The binder covers a surface of a DUF1850 domain-containing protein from Pseudomonadota where strands meet several loops, mixing aromatic and aliphatic side chains with charged ones. The binder is a nanobody (VHH) of 118 residues. All structures and binding outcomes here come from prediction, and none has been measured.

Target sequence: MRIGKADRIRLLLVGSLWVGLLTGCAGSNQGPAAPSPWQLEIRRADQTLVAMVVLPPDGAWCMGWNHSVAGFPVRDCYGVADGVLRLESSHQPDFAAGLGHIEGRGRMESDGEGGYRILDINEPVPGNAYWLRVGASTVNHRILVETGDVSLSALAAGERVEVRLLGPLN

Starting binder: QVQLVESGGGLVQAGGSLRLSCAASGSTFGLYLMGWYRQAPGKQRDFLAVITYGGGTNYADSVKGRFTISRDNAKNTAYLQMNSLKVEDTAVYYCAAMEMGSYDFAYWGQGTQVTVSS

Modelled complex:
Amino acid sequence: MRIGKADRIRLLLVGSLWVGLLTGCAGSNQGPAAPSPWQLEIRRADQTLVAMVVLPPDGAWCMGWNHSVAGFPVRDCYGVADGVLRLESSHQPDFAAGLGHIEGRGRMESDGEGGYRILDINEPVPGNAYWLRVGASTVNHRILVETGDVSLSALAAGERVEVRLLGPLN
Amino acid sequence: QVQLVESGGGLVQAGGSLRLSCAASGSTFGLYLMGWYRQAPGKQRDFLAVITYGGGTNYADSVKGRFTISRDNAKNTAYLQMNSLKVEDTAVYYCAAMEMGSYDFAYWGQGTQVTVSS
């Protein structure tokens, strides 16, 4: 698993920080203009850092795992709009009553193989964070981003962690 | 971690109404789904209603139009308004909750008895 791919997308446009360029603005202290991209911070209950995952500019990422009962590779995908983390879509099996189609929660479509995609959910994640009960290696909770995967089950199986969106780095 | 406590059960005549409450406490941050189930003696636990954090709902056909689920996210509390009660609604009513990233109801209350007399 490669965590480092996301870091190379950071646009530190004033990267080497040639102080001469910054002092060329008379009477002003202008640091790097471009903010860092969104990040996910994953910490244990004791606040120990488990992982930091750099997100693309739209904050897109998914939580993937093998559902412990259904054995299905569930994928919940998120994005950031107006600084708010939102659940945007889900790919899931035909869960038992009450967990499948929910009126007012997106559009459901069959995947043609016994599962369903629920699109356009757009539900805010309160506080831009949530607790996750990290599954064992067979469940393999993993953060999926365009640049690679980070397995939380490899890092913190059996633990409860907080998954928190952090804003752009300054 | 999360504790759920139901209240509002009791004895009611057929045709009457009850409002159940389910208060969540503890590490309630990120509870996505809250729902209501019931279990009559000798039967399996039946799904009744579920509500998402964003207000999306689903109901069992047997209660649609008579029961309404709602939630107050600031209080971490879910409600079940039960109208037009029938003797067949007699059961222990359970609250359940689920975190993001699971799709399993991990938290259950101890239940509240609802008895509908004719």

Numbering runs sequentially along each chain, without an antibody scheme, and replacements always concern the binder. Each design derives from, and is compared with, the working design, meaning the best so far.

## Design 1: CDR1 and CDR3

With S to T at position 27, F to T at position 29 and M to H at position 100, binding probably improves. Binder S27 makes a backbone hydrogen bond to target R160, which T27 only grazes. F29 lies across target G127, A129, Y130 and W131, while the smaller T29 keeps only W131. M100 touches target Y78, L87 and Y130, and H100 retains Y130. These thinner contacts do not explain the gain, and no single replacement can be credited. All three enter the working design.

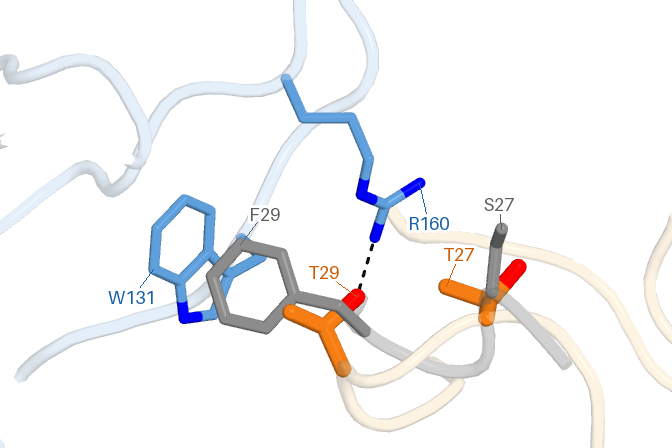
F to T at position 29 and S to T at position 27 near target W131 and R160, with the old binder laid onto the new pose, old side chains gray, new ones orange and target residues blue. Only one of the repeated predictions is pictured each time, with dashes for its possible hydrogen bonds; the discussion ignores those that don't recur across predictions.

## Design 2: position 98

The mutant with M to I at position 98 should bind far less avidly than the working design. Binder M98, in CDR3, has no steady target contact, and the variant cannot be placed reliably. Isoleucine branches near the backbone and might disturb this loop, but the contacts offer no explanation. Methionine stays.

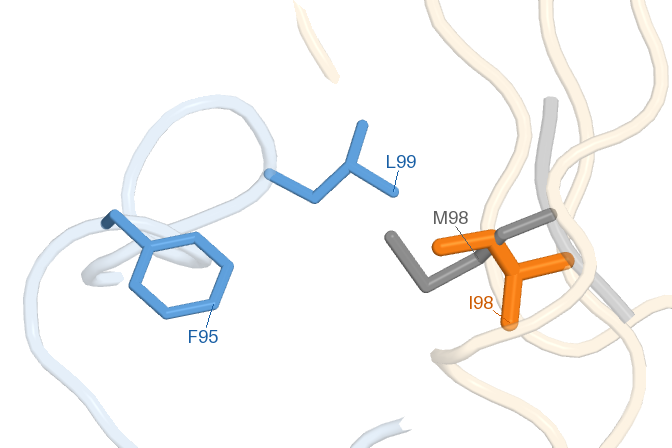
M to I at position 98, with target F95 and L99.

## Design 3: positions 101 and 104

With G to F at position 101 and D to E at position 104, affinity probably sinks far below that of the working design. In CDR3, the backbone of G101 hydrogen-bonds to target W65 and H141, while D104 skirts target H67, S68 and V69. No dependable complex emerges. A ring may crowd the close approach that glycine allows, although the longer acid could also contribute. Neither is kept.

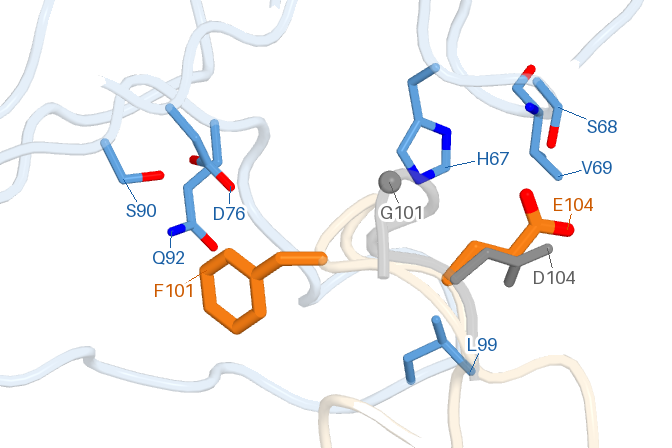
G to F at position 101 and D to E at position 104, laid onto the earlier pose, near target H67, D76 and Q92.

## Design 4: positions 29, 98 and 100

This variant carries T to F at position 29, M to T at position 98 and H to P at position 100; predicted affinity is sharply decreased. Beforehand, binder T29 rests on target W131, H100 rests on target Y130, and M98 has no steady partner. The new binding mode is uncertain. Proline removes an aromatic ring and constrains CDR3, a plausible but unisolated cause. The set is discarded.

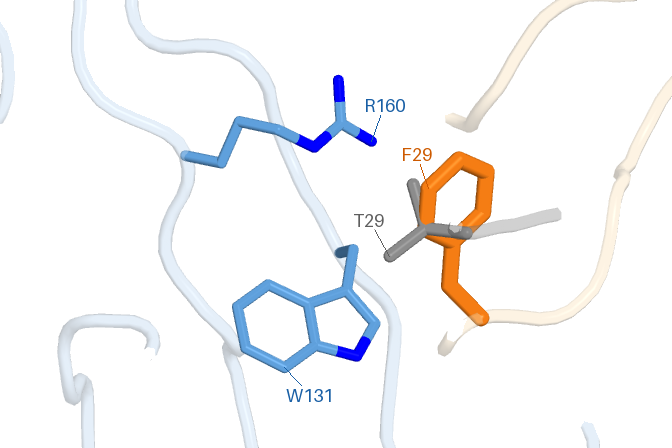
T to F at position 29, with target W131 and R160.

## Design 5: positions 29 and 101

After T to F at position 29 and G to P at position 101, the modelled grip is much looser than before. Binder F29 spreads beyond target W131 to A129, Y130, E162 and R164. P101 meets target L87 and Y130 but gives up the backbone bonds to W65 and H141, consistent with proline's lack of an amide hydrogen. The binder shifts, and its S102 and Y103 lose their backbone bonds to target H67. New contacts, including some in CDR2, apparently cannot compensate, and the pair is dropped.

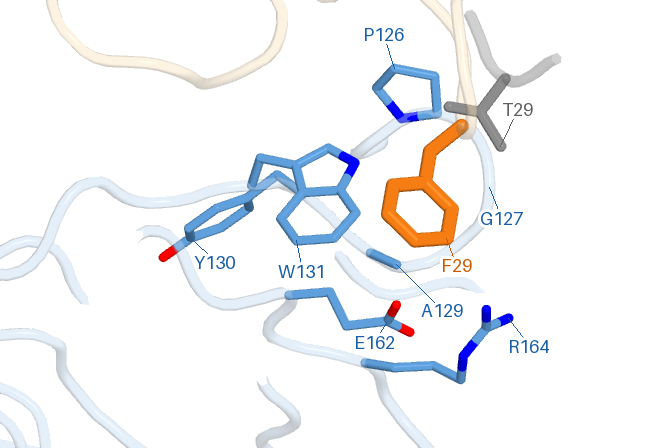
T to F at position 29, with the old binder laid onto the new pose, near target A129, Y130, W131, E162 and R164.

## Design 6: positions 53 and 105

Under Y to W at position 53 and F to R at position 105, predicted affinity moves steeply downward. Binder Y53, in CDR2, lies against target P126, and F105, in CDR3, against target L99. The variant finds no convincing placement. Arginine brings charge to a hydrophobic contact and tryptophan needs more room, so either could be responsible. Both original rings remain.

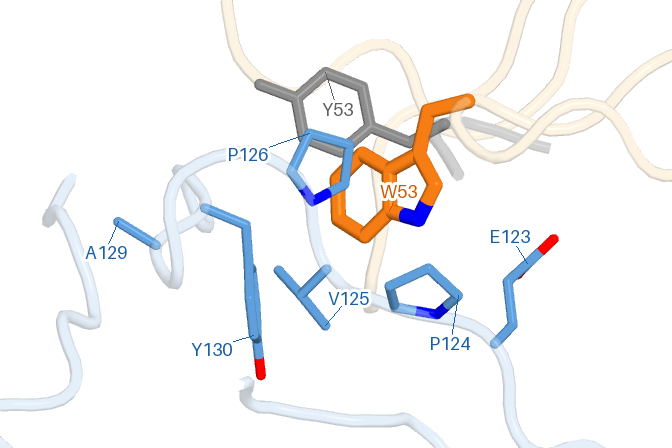
Y to W at position 53, beside target P124, V125 and P126.

## Design 7: position 55

For G to V at position 55, binding probably persists about unchanged. Binder G55 only brushes target E123, and V55 has no steady contact, suggesting spare room at this point of CDR2. Binder T57 and N58 gain hydrogen bonds to the backbone of target E103 and H101, respectively, without evident benefit. The working design keeps glycine.

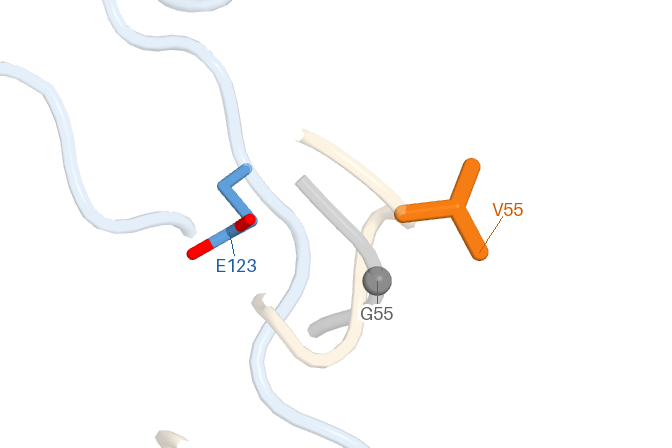
G to V at position 55, with target E123.

## Design 8: positions 56 and 58

The mutant with G to D at position 56 and N to Y at position 58 should bind far less avidly. In the working CDR2, the G56 backbone bonds to target E123, and N58 lightly touches target I102 and E103. The variant's position cannot be trusted. Aspartate may be repelled by these glutamates, or tyrosine may be too bulky. Neither is retained.

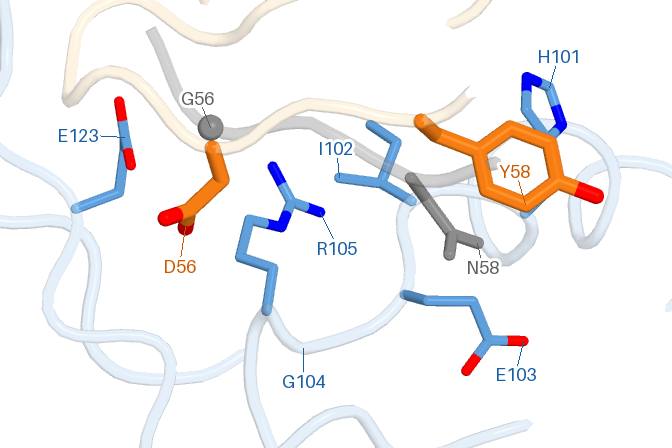
N to Y at position 58 and G to D at position 56, near target I102, E103, R105 and E123.

## Design 9: positions 54, 58 and 101

With G to K at position 54, N to E at position 58 and G to L at position 101, affinity probably falls far below that of the working design. Binder G54 grazes target E123, P124 and P126, N58 grazes target I102 and E103, and G101 bonds to target W65 and H141. No credible complex forms in the model. Crowding at either former glycine, or repulsion between binder E58 and target E103, could account for this. All three are set aside.

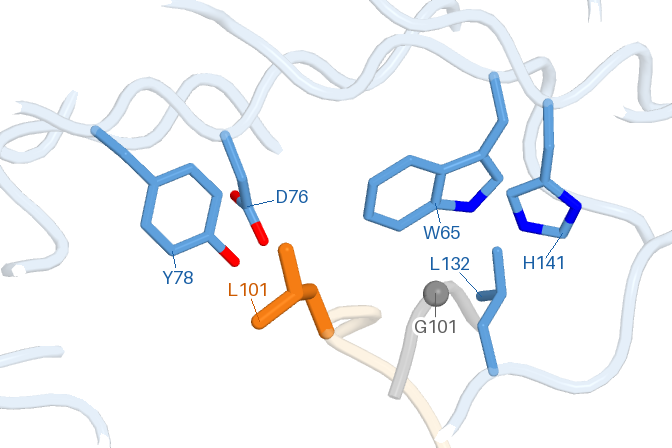
G to L at position 101, laid onto the earlier pose, among target W65, Y78, L132 and H141.

## Design 10: position 33

The replacement is L to I at position 33; predicted affinity is increased. Binder L33, in CDR1, has no steady contact, whereas I33 settles against target L99. Binder framework residues join in, Y37 bonding to the backbone of target A97 and F47 meeting target G98, while binder Y53 reaches target P124. Since the two side chains are isomers, better shape fit is the likely reason. I33 joins the working design.

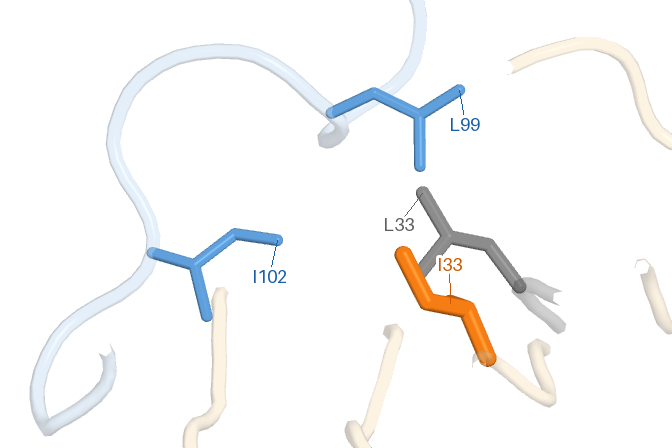
L to I at position 33, with target L99 and I102.

## Design 11: CDR2

After Y to L at position 53, G to R at position 56 and T to K at position 57, the computed grip is much looser. Binder L53 keeps target P126 but loses P124. R56 turns glycine's glancing contacts into hydrogen bonds with the backbone of target G104, I121 and N122. K57, however, lacks threonine's backbone pairing with target E103, and binder T52 and Y32 leave target I102 and L87. The arginine's bonds seem not to offset this disruption, and the set is dropped.

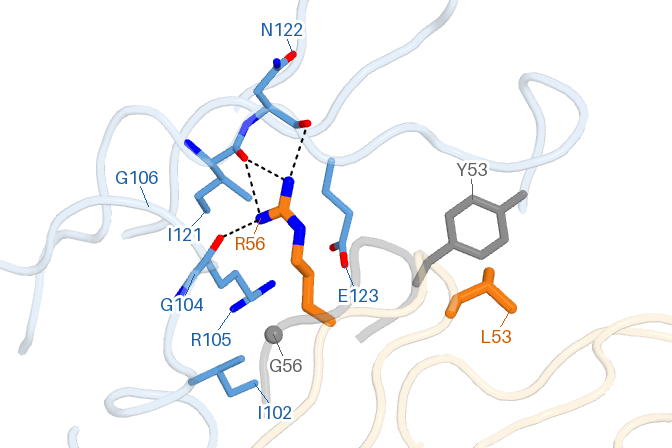
G to R at position 56 and Y to L at position 53, near target G104, R105, I121, N122 and E123.

## Design 12: positions 31, 50 and 102

Under L to I at position 31, V to F at position 50 and S to G at position 102, expected affinity drops steeply. Binder L31 hardly reaches target P126, V50 sits against target I102, and the S102 backbone bonds to target H67. The variant has no well-defined placement. Phenylalanine may overfill the valine's space, or glycine may slacken CDR3. None is adopted.

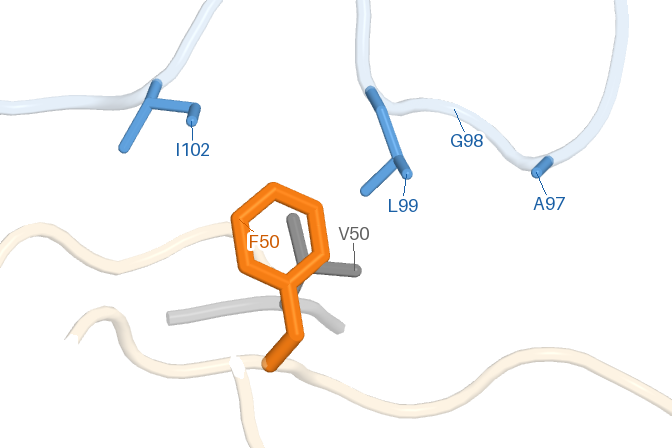
V to F at position 50, near target A97, G98, L99 and I102.

## Design 13: position 106

For A to D at position 106, binding probably deteriorates severely. Binder A106, in CDR3, has no steady contact, and D106 only brushes target R133, forming no salt bridge. Binder S102 and Y103 lose their backbone bonds to target H67, and Y103 leaves target V74. The acid may unsettle the loop without finding a firm partner. Alanine stays.

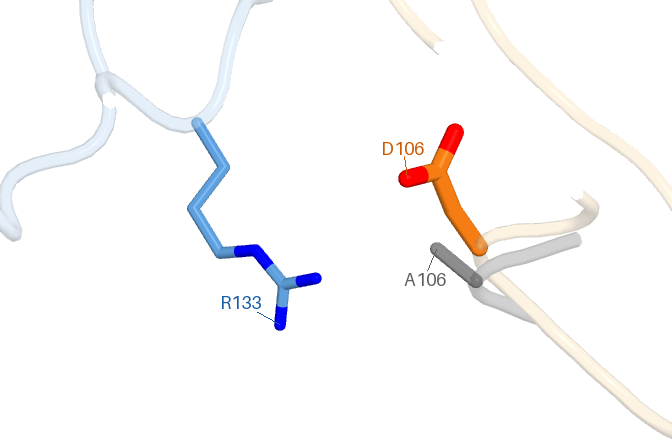
A to D at position 106, with target R133.

## Design 14: positions 98 and 102

The mutant with M to I at position 98 and S to T at position 102 should bind more avidly than the working design. Binder M98 now touches target L99, and I98 preserves that hydrophobic contact. T102 gives up serine's backbone bond to target H67 and grazes target W65. Binder Y103 also loses its bond to H67, so the contacts leave the gain unexplained. Isoleucine at 98 fared badly in design 2, suggesting that its effect depends on binder I33, T102 or both. Both replacements are carried forward.

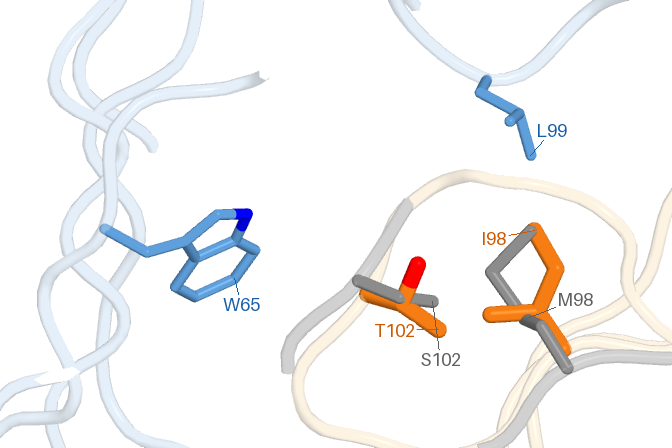
M to I at position 98 and S to T at position 102, with target W65 and L99.

## Design 15: positions 29 and 53

With T to F at position 29 and Y to G at position 53, affinity probably sinks far below that of the working design. Binder T29 lies against target G127 and A129, and Y53 against target P124 and P126. The model cannot seat the variant reliably. Losing the ring that covers both prolines is a plausible cause, though the bulkier F29 may share responsibility. Neither is kept.

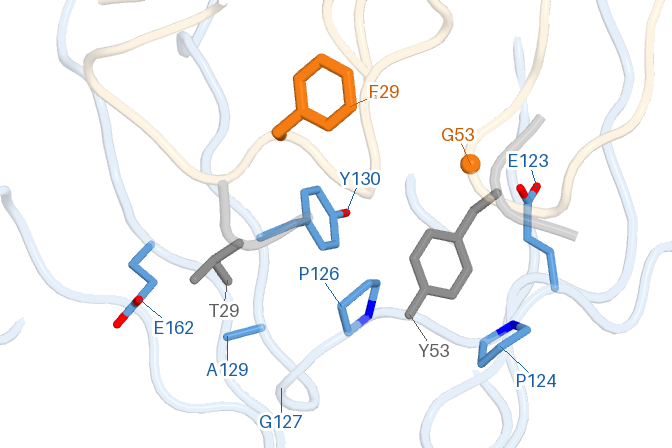
Y to G at position 53 and T to F at position 29, near target P124, P126, G127 and A129.

## Design 16: position 101

The replacement is G to Y at position 101; predicted affinity is greatly decreased. Binder G101 lightly touches target W65, Y78, Y130, L132 and H141, and the variant yields no trustworthy complex. Made alone, this change suggests that the enclosure has no room for a ring, or that CDR3 needs glycine's backbone freedom. Glycine remains.

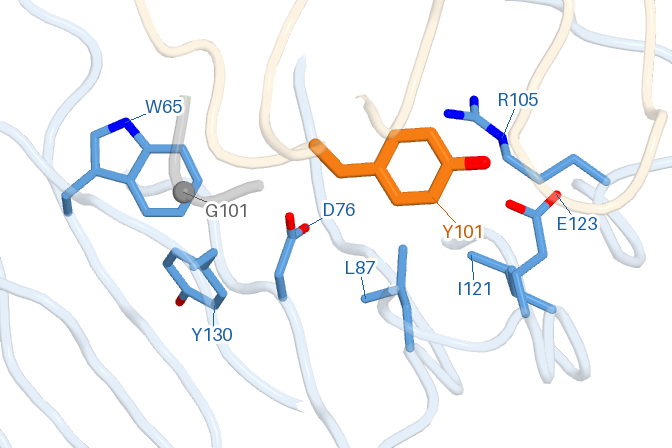
G to Y at position 101, laid onto the earlier pose, near target W65, D76, L87 and Y130.

## Design 17: positions 30, 101 and 107

After G to P at position 30, G to I at position 101 and Y to G at position 107, the predicted grip is much looser. Binder G30 pairs with the backbone of target P126 and A129, G101 occupies its enclosure, and Y107 skims target R160. The variant's placement is unresolved. Proline cannot donate a backbone hydrogen bond and isoleucine adds bulk, but their effects cannot be separated from the loss of tyrosine. The set is discarded.

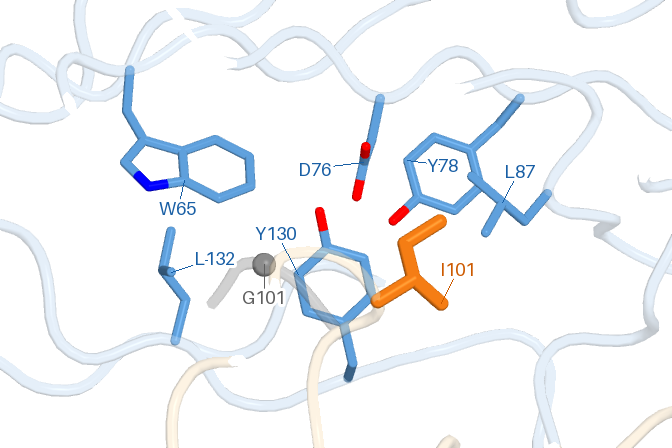
G to I at position 101, laid onto the earlier pose, among target W65, Y78, Y130 and L132.

## What the target asks of a binder

The best overall is design 14, which carries T27, T29, I33, I98, H100 and T102. It is predicted to bind far better than the starting nanobody, with a confidently modelled interface.

Final binder: QVQLVESGGGLVQAGGSLRLSCAASGTTTGLYIMGWYRQAPGKQRDFLAVITYGGGTNYADSVKGRFTISRDNAKNTAYLQMNSLKVEDTAVYYCAAIEHGTYDFAYWGQGTQVTVSS

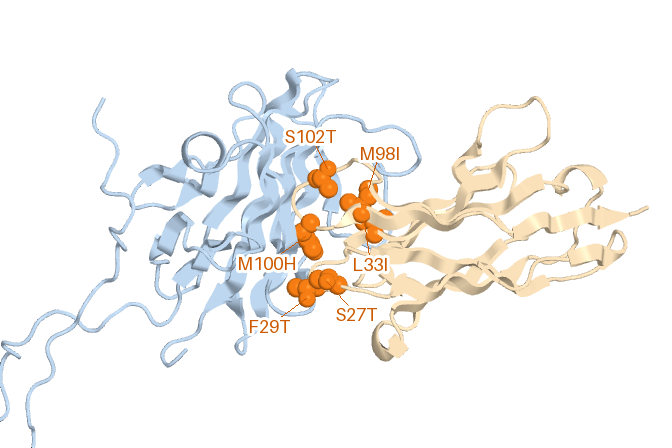
The final complex, with the target pale blue, the binder pale orange and side chains that differ from the start as orange spheres.

The predictions favor well-fitted hydrophobic side chains around target L99, supplied by binder I33, I98 and F105, with binder V50 and T52 against target I102. Aromatic residues cover other patches. Binder Y53 lies over target P124 and P126, and binder H100 meets target L87, V125 and Y130 while bonding to Y78. Binder Y103, never replaced, touches target W65, V74 and F95 and bonds to D76.

Hydrogen bonds complete the modelled interface. Binder G30, T57 and N58 engage the target backbone, as does framework Y37. Binder Y32, T52 and D104 bond to target R105, E123 and H67, respectively.

The predictions also favor glycine at binder position 101, where every design with a larger residue fares far worse, although only tyrosine is tested alone. Aspartate at 106 is likewise best avoided. Restoring phenylalanine at 29, replacing Y53 and adding charge to CDR2 all accompany large predicted losses, but only in combination with other changes. The computed gains come mostly from modest changes of side-chain size and shape, whose value can depend on their neighbours.